The target is a GST N-terminal domain-containing protein from Dacrymycetaceae.

Target sequence: MESNITPGQLHLYHIPESPFAIKLLFAIKELGLGDALTVHAIPDPPPADLVEEHGLYPLSAFVPSLVTPSGTIFDSSVILQCLDTLPRPEGAAMGKLFPDAAQDSGLRWAALTYEALCKAVMGTVMMVHQQGQRGAPEKALAPQEERVKRGVARLAQQELPDTGRKVLDVKGIALGSMLGYMEQCEWCTGWREWKGGDILGSWFEQIKHRLP

Starting minibinder: MLTPEEKEEKLKEIKKFAKKLYDSFKYISDSPAELLEMGAQFLMNAYDLPDEEAKDVMEETIEKFDEERAKNL

Backbone model:
């Protein structure tokens, strides 16, 4: 029995309010994979029949999720690694999101760690935003706001992803998605004024037109 | 020093906040660990709870409302 993945067999389910969907849609656009999978925007909560059929619910019902013939894949970082293995269509720009571990595993672990930091910052931005909208006390928000600011400063101190690549790498996808989400959150619209924010802001200006 | 009644009332308030965190984050969290860790951090900061207590409350909340959602689908 053939186990190869072909176009039309992959279904990405996402809830539009989630910033993690932006990261995946960005990667799909950069890799030219728009015809390789079907993207479904679904309500919160997901429909029951969809959850039961694909194991999205109850305890592991997380979106975004990628449904494959071999099973359902999550989280967004694992999904990115899966996308990076797919054949590119003819005429698409060539490039990989992740360093090849067989050639230099240290570079791959560094890229995954960078993505993890961007993910942690982005998730914290989302949490502060939503809890602030719901009237959470300043005592709960302020430490998390400071964690975001430290993350921004730390990312700005590291080598920034190369904006000249025809396909952004995973560090560029993750950082671009994080900053793109921060642009939309009222509590952090001044992020360019934070320590390191001018450095990240200058970088973001070079790539923001590539966002989905 | 808190009386048993004061401790019970404080716990009810903490669980109410934990429900708000669950409602905000359940389906937009990237993984189970993310929902638990982020929710617990908010509880710790809001109520000065030890890490283990905050995680216990958040785990109980997730389990309870995941079951309720499953029944309603």
């Amino acid at each position: 029995m053939e186990s190869n993945i072909t176009p039309g067999q992959l279904h990405l389910y996402h809830i539009p309010e989630s910033p993690f969907a932006i990261k995946l849609l960005f990667a799909i656009k950069e890799l030219g994979l728009g015809d390789a999978l079907t993207v479904h925007a679904i309500p919160d909560p997901p429909p029951a029949d969809l959850v039961e059929e694909h194991g999205l619910y109850p305890l592991s019902a997380f979106v975004p999720s990628l449904v494959t013939p071999s099973g359902t894949i999550f989280d967004s970082s694992v999904i990115l690694q899966c996308l990076d293995t797919l054949p590119r269509p003819e005429g698409a720009a060539m490039g990989k999101l992740f360093p090849d571990a067989a050639q230099d595993s240290g570079l791959r672990w560094a890229a995954l760690t960078y993505e993890a930091l961007c993910k942690a910052v982005m998730g914290t931005v989302m949490m502060v935003h939503q809890q602030g909208q719901r009237g959470a006390p300043e005592k709960a928000l302020a430490p998390q706001e400071e964690r975001v600011k430290r993350g921004v400063a730390r990312l700005a101190q590291q080598e920034l992803p190369d904006t000249g690549r025809k396909v952004l790498d995973v560090k560029g996808i993750a950082l671009g998605s994080m900053l793109g989400y921060m642009e939309q959150c009222e509590w952090c619209t001044g992020w360019r004024e934070w320590k390191g924010g001018d450095i990240l802001g200058s970088w973001f200006e070079q790539i923001k037109h590539r966002l989905p | 020093m808190l009386t048993p009644e004061e401790k019970e009332e404080k716990l009810k308030e903490i669980k109410k906040f934990a429900k708000k965190l669950y409602d905000s984050f359940k389906y937009i969290s990237d993984s189970p660990a993310e929902l638990l860790e982020m929710g617990a951090q908010f509880l710790m900061n809001a109520y000065d709870l030890p890490d283990e207590e905050a995680k216990d409350v958040m785990e109980e909340t997730i389990e309870k409302f995941d079951e309720e959602r499953a029944k309603n689908l």

Every structure and every effect on binding described here is a computational prediction, not a measurement.

## Mutant 1: p.Pro32Ile and p.Arg69Met

Binder Pro32, in helix 2, rests on target Phe62. Binder Arg69, in helix 3, forms a salt bridge with target Asp44 and lies against target Tyr57, to which it hydrogen-bonds. Replacing both is predicted to weaken binding, and the mutant cannot be placed reliably. Methionine cannot reproduce arginine's polar bonds, and removing proline may loosen the backbone, so either could be responsible. The starting sequence remains the working design.

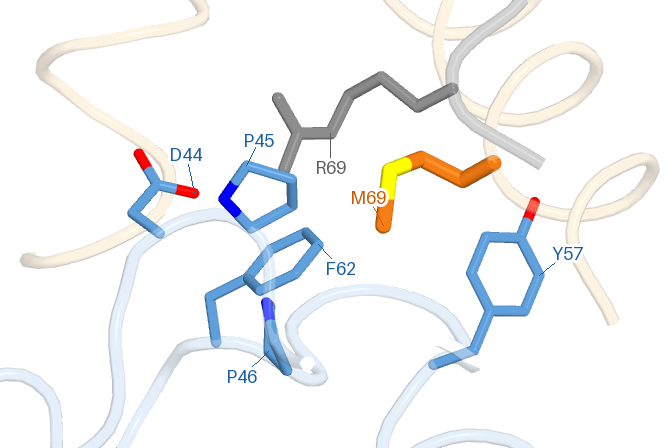
Binder p.Arg69Met, old side chain in gray and new in orange, with target Asp44, Tyr57 and Phe62 in blue. The close-ups each come from a single predicted structure, whose polar contacts are dashed; the text follows the consensus of the predictions, so the two can differ.

## Mutant 2: p.Phe25Leu, p.Ile28Leu and p.Glu34Met

Binder Phe25, in helix 1, touches target Met127, and Ile28, in the following loop, touches target Met126. Binder Glu34, in helix 2, has no steady partner. The combination is a predicted loss and is dropped. With no dependable pose, contacts cannot tell us why.

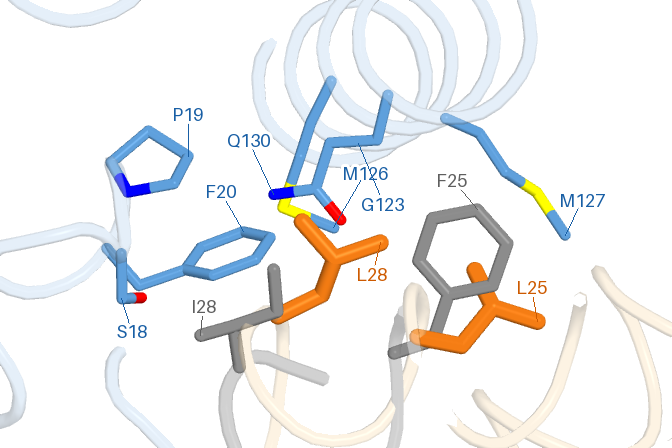
Binder p.Ile28Leu and p.Phe25Leu, laid onto the working design's pose, near target Phe20, Met126 and Met127.

## Mutant 3: p.Phe17Trp, p.Asp66Glu and p.Arg69Thr

Binder Phe17, in helix 1, meets target Ala136. In binder helix 3, Asp66 meets target Leu59, and Arg69 holds target Asp44 and Tyr57. These mutations are predicted to be harmful, and the pose is uncertain. Both mutants lacking Arg69 fare worse, suggesting that its bonds matter, though neither isolates it.

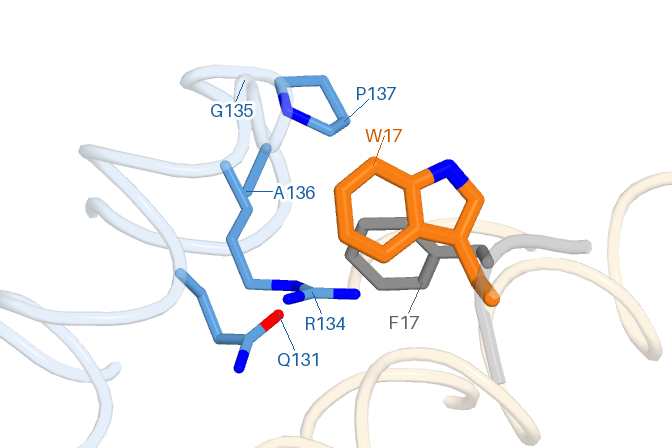
Binder p.Phe17Trp beside target Arg134, Ala136 and Pro137.

## Mutant 4: p.Phe25Trp and p.Asn45His

Binder Phe25 lies on target Met127, and Asn45, in binder helix 2, on target Pro143. Enlarging both is predicted to be harmless, but brings no advantage and is not kept. His45 retains its contact, while Trp25 spans target Met126 and Met127. There seems to be room for a larger ring.

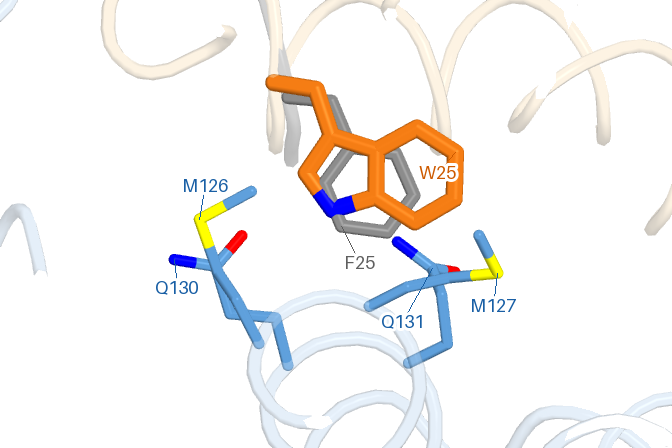
Binder p.Phe25Trp with target Met126, Met127, Gln130 and Gln131.

## Mutant 5: p.Glu34Met

Binder Glu34, which lacks a steady target contact, now changes alone. The mutation is predicted to strengthen binding and enters the working design. Met34 reaches target Phe20, Lys119 and Gly123, and binder Tyr27 gains a backbone hydrogen bond with target Val63. A flexible hydrophobic chain probably suits this ring, lysine stem and glycine surface better than a carboxylate does. In hindsight, one or both leucines likely caused mutant 2's loss.

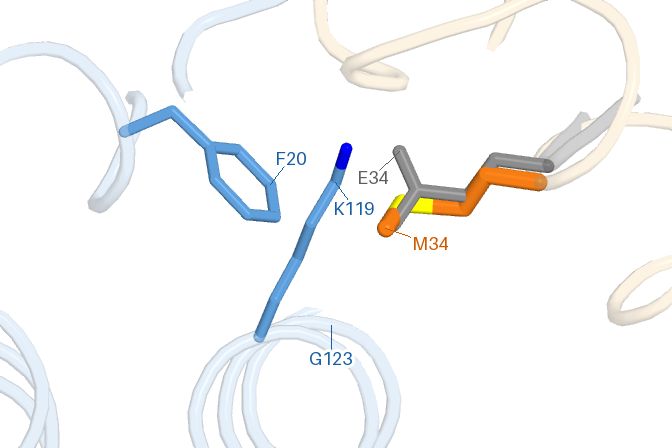
Binder p.Glu34Met among target Phe20, Lys119 and Gly123.

## Mutant 6: p.Lys20Ser, p.Phe42Met and p.Glu53Asp

Binder Phe42, in helix 2, sits against target Met127, Gln131, Leu141 and Gln144. Binder Lys20, in helix 1, and Glu53, in helix 3, make no lasting target contact. The result is a large predicted gain, and all three mutations are carried forward.

Ser20 hydrogen-bonds to target Gln131, with further bonds through its backbone to target Gln131 and Arg134. Met42 occupies much the same site as before, exchanging target Leu141 for Ala140, while Asp53 stays out of contact. Binder Phe17 also settles against target Ala136, Pro137 and Ala140. The new polar bonds and more adaptable packing are both plausible causes, but their contributions cannot be separated.

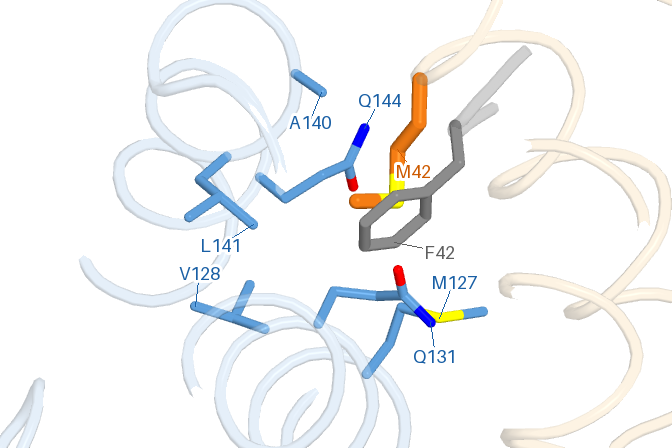
Binder p.Phe42Met with target Met127, Gln131, Ala140, Leu141 and Gln144.

## Mutant 7: p.Phe25His, p.Met38Ile and p.Ala46Gly

Binder Phe25 now covers target Gly123, Met126 and Met127. In binder helix 2, Met38 contacts target Thr124, Met127 and Gln144, and Ala46 grazes target Pro137, Lys139 and Ala140. Together the mutations are predicted to weaken binding and are set aside. Ile38 and Gly46 keep the same neighbors, but His25 no longer reaches target Gly123. A polar ring may suit the target methionines poorly, and glycine may destabilize the helix.

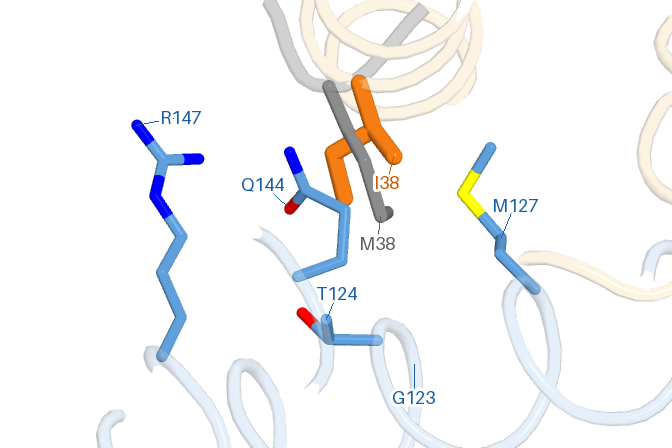
Binder p.Met38Ile near target Thr124, Met127 and Gln144.

## Mutant 8: p.Ser29Ala

Ser29, in the binder loop, nestles against target Ala61, Phe74 and Asp75 and hydrogen-bonds to the backbone of target Val63 and Pro64. Removing its hydroxyl leaves predicted binding about the same, so the working design stands. Ala29 only brushes target Phe62, Val63 and Met126. New contacts may compensate: binder Ile28 reaches target Ile15 and Gln130, and binder Met34 reaches target Phe20.

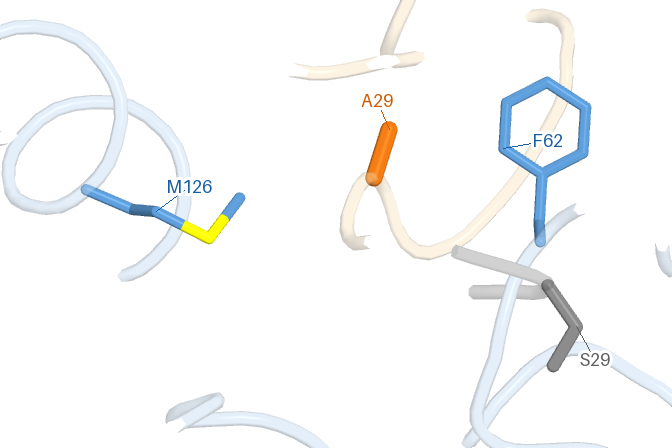
Binder p.Ser29Ala near target Phe62 and Met126, with the old binder laid onto the new pose.

## Mutant 9: p.Ser29Leu

The same serine, held close to the backbone of target Val63 and Pro64, becomes leucine. This is predicted to be very harmful. Leu29 lies against target Phe20 and Met126 instead, and binder Ser20 loses its bonds to target Gln131. Since alanine is tolerated, the likely problem is bulk that the serine's site cannot accommodate.

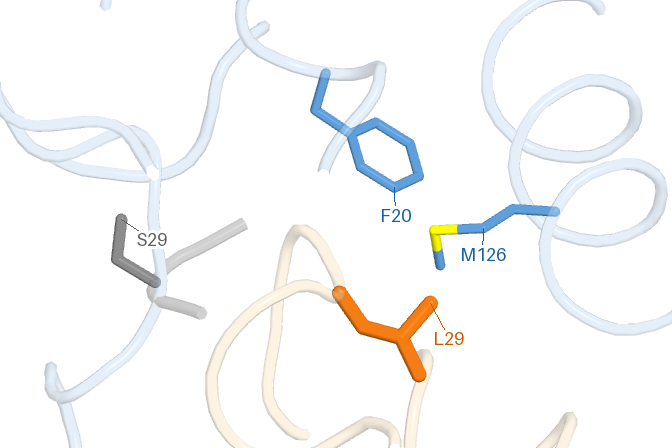
Binder p.Ser29Leu near target Phe20 and Met126, with the old binder laid onto the new pose.

## Mutant 10: p.Asp66Asn

Binder Asp66 leans on target Leu59. Swapping its carboxylate for an amide gives a predicted loss and is not adopted. Asn66 touches the same leucine, so the contacts leave this result unexplained.

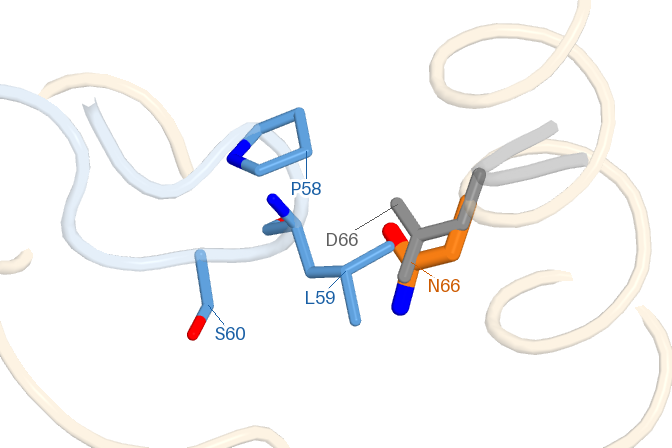
Binder p.Asp66Asn beside target Pro58, Leu59 and Ser60.

## Mutant 11: p.Asp23Gln

Binder Asp23, in helix 1, makes only glancing contact with target Arg134, its salt-bridge partner in the starting design. Glutamine here is predicted to weaken binding. It remains at the arginine's fringe, while binder Tyr27 loses its backbone bond to target Val63. The negative charge may attract the arginine even without a steady bridge.

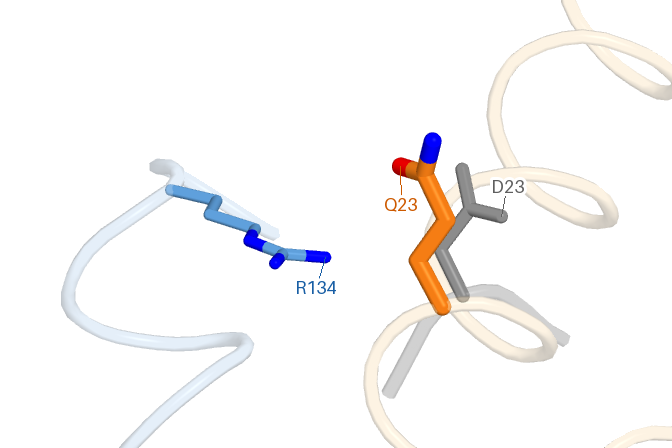
Binder p.Asp23Gln with target Arg134.

## Mutant 12: p.Ser20Asn

Binder Ser20 bonds to target Gln131 through its side chain, and to target Gln131 and Arg134 through its backbone. A large predicted loss follows the change to asparagine. Asn20 keeps the backbone bonds and rests on target Arg134, but the side-chain bond is gone. Serine's short hydroxyl probably offers a geometry that the longer amide cannot match.

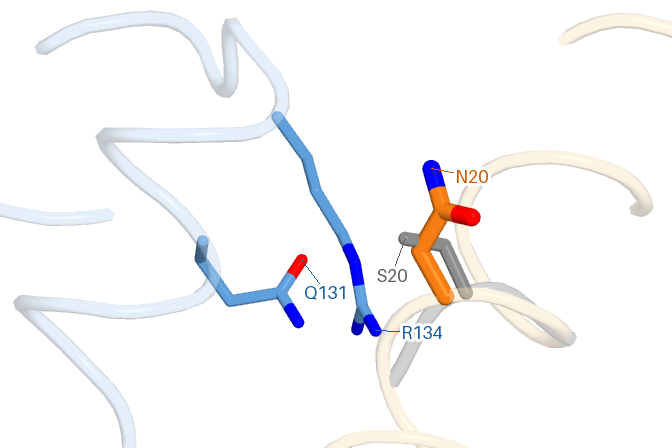
Binder p.Ser20Asn beside target Gln131 and Arg134.

## Mutant 13: p.Met38Ile and p.Asp66Asn

Binder Met38 lies against target Thr124, Met127 and Gln144, and binder Asp66 against target Leu59. This pairing is predicted to be helpful, and both mutations join the working design.

Ile38 keeps methionine's partners, while Asn66 only skims target Pro58 and Leu59. Binder Leu35 gains target Gly123 and Met126, and binder Met42 gains target Val128, so the branched isoleucine may seat helix 2 more snugly. Because p.Asp66Asn alone is a predicted loss, the comparison points to Ile38, at least alongside Asn66. Its companions in mutant 7 may have masked a benefit.

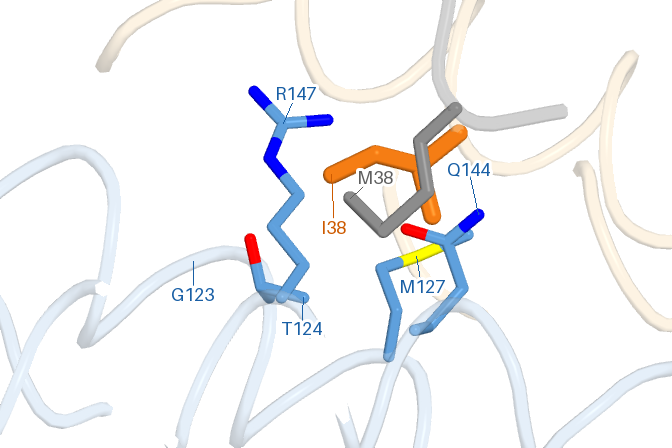
Binder p.Met38Ile with target Gly123, Thr124, Met127, Gln144 and Arg147.

## Mutant 14: p.Ser24Ala and p.Ala46Gly

Binder Ser24, in helix 1, touches target Met127 and hydrogen-bonds to target Gln130, Gln131 and Arg134. Binder Ala46 just reaches target Pro137, Lys139 and Ala140. Trimming both is predicted to weaken binding sharply. Ala24 merely rests on target Gln130, and Gly46 remains peripheral. The lost hydrogen bonds are the likeliest cause, although glycine, also present in mutant 7, may contribute.

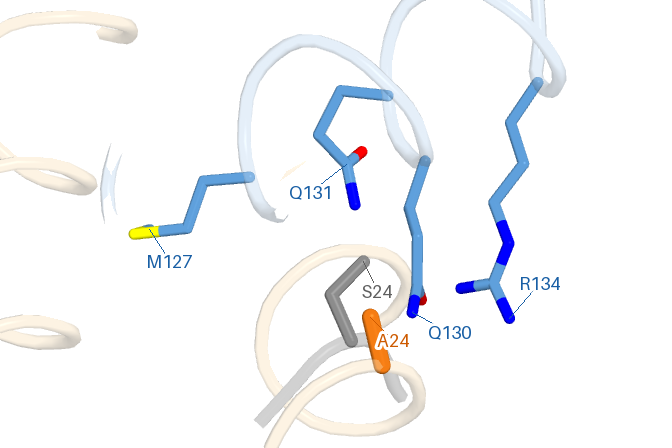
Binder p.Ser24Ala among target Met127, Gln130, Gln131 and Arg134.

## Mutant 15: p.Asp30Trp and p.Asn45Glu

Asp30, in the binder loop, forms a salt bridge with target Lys119, hydrogen-bonds to target Ser76, and touches target Phe20 and the like-charged Asp75. Binder Asn45 lightly contacts target Lys139, Ala140 and Pro143. The pair is predicted to be very harmful and is discarded.

The binder shifts, putting Trp30 on target Gly123 and Thr124 and costing binder Tyr27 its backbone bonds to target Phe62 and Val63. Glu45 engages its neighbors more closely, including a backbone hydrogen bond to target Lys139. Tryptophan probably cannot fit or satisfy aspartate's polar site, though neither mutation is tested alone.

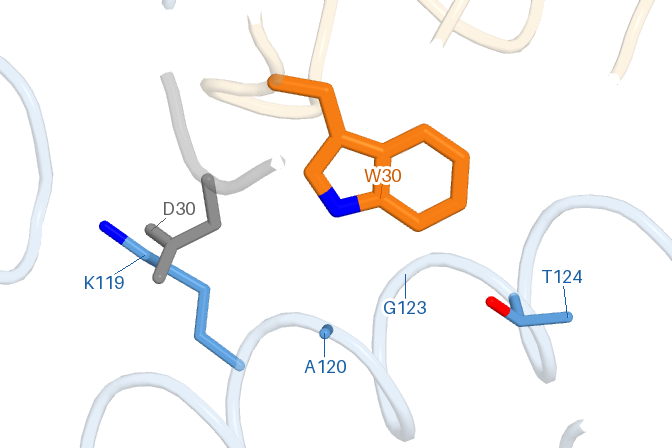
Binder p.Asp30Trp near target Lys119, Gly123 and Thr124, with the old binder laid onto the new pose.

## The resulting design

The best design is mutant 13, a large predicted gain over the start. It carries p.Lys20Ser, p.Glu34Met, p.Met38Ile, p.Phe42Met, p.Glu53Asp and p.Asp66Asn.

Final sequence: MLTPEEKEEKLKEIKKFAKSLYDSFKYISDSPAMLLEIGAQMLMNAYDLPDEDAKDVMEETIEKFNEERAKNL

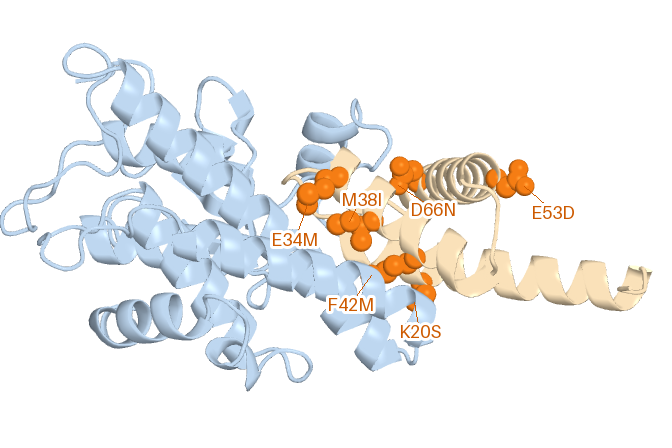
The final complex, with the target pale blue, the binder pale orange and side chains that differ from the start as orange spheres.

On binder helix 1, the predictions favor serines at 20 and 24, hydrogen-bonding around target Gln131 and Arg134, with aspartate nearby at 23. Position 25 appears to suit a large aromatic ring against target Met127. On binder helix 2, they favor hydrophobic side chains, with Met34, Ile38 and Met42 following the target surface from Ala120 past Met127 to Gln144.

In the binder loop, they favor a small residue at 29 and keeping Asp30 beside target Ser76 and Lys119, with binder Tyr27 paired to the target backbone. Bulk at 29 and amides at 20 or 23 are predicted to be harmful. On the less direct evidence of combined mutations, the predictions also argue against tryptophan at 30, alanine at 24, glycine at 46 and removing binder Arg69.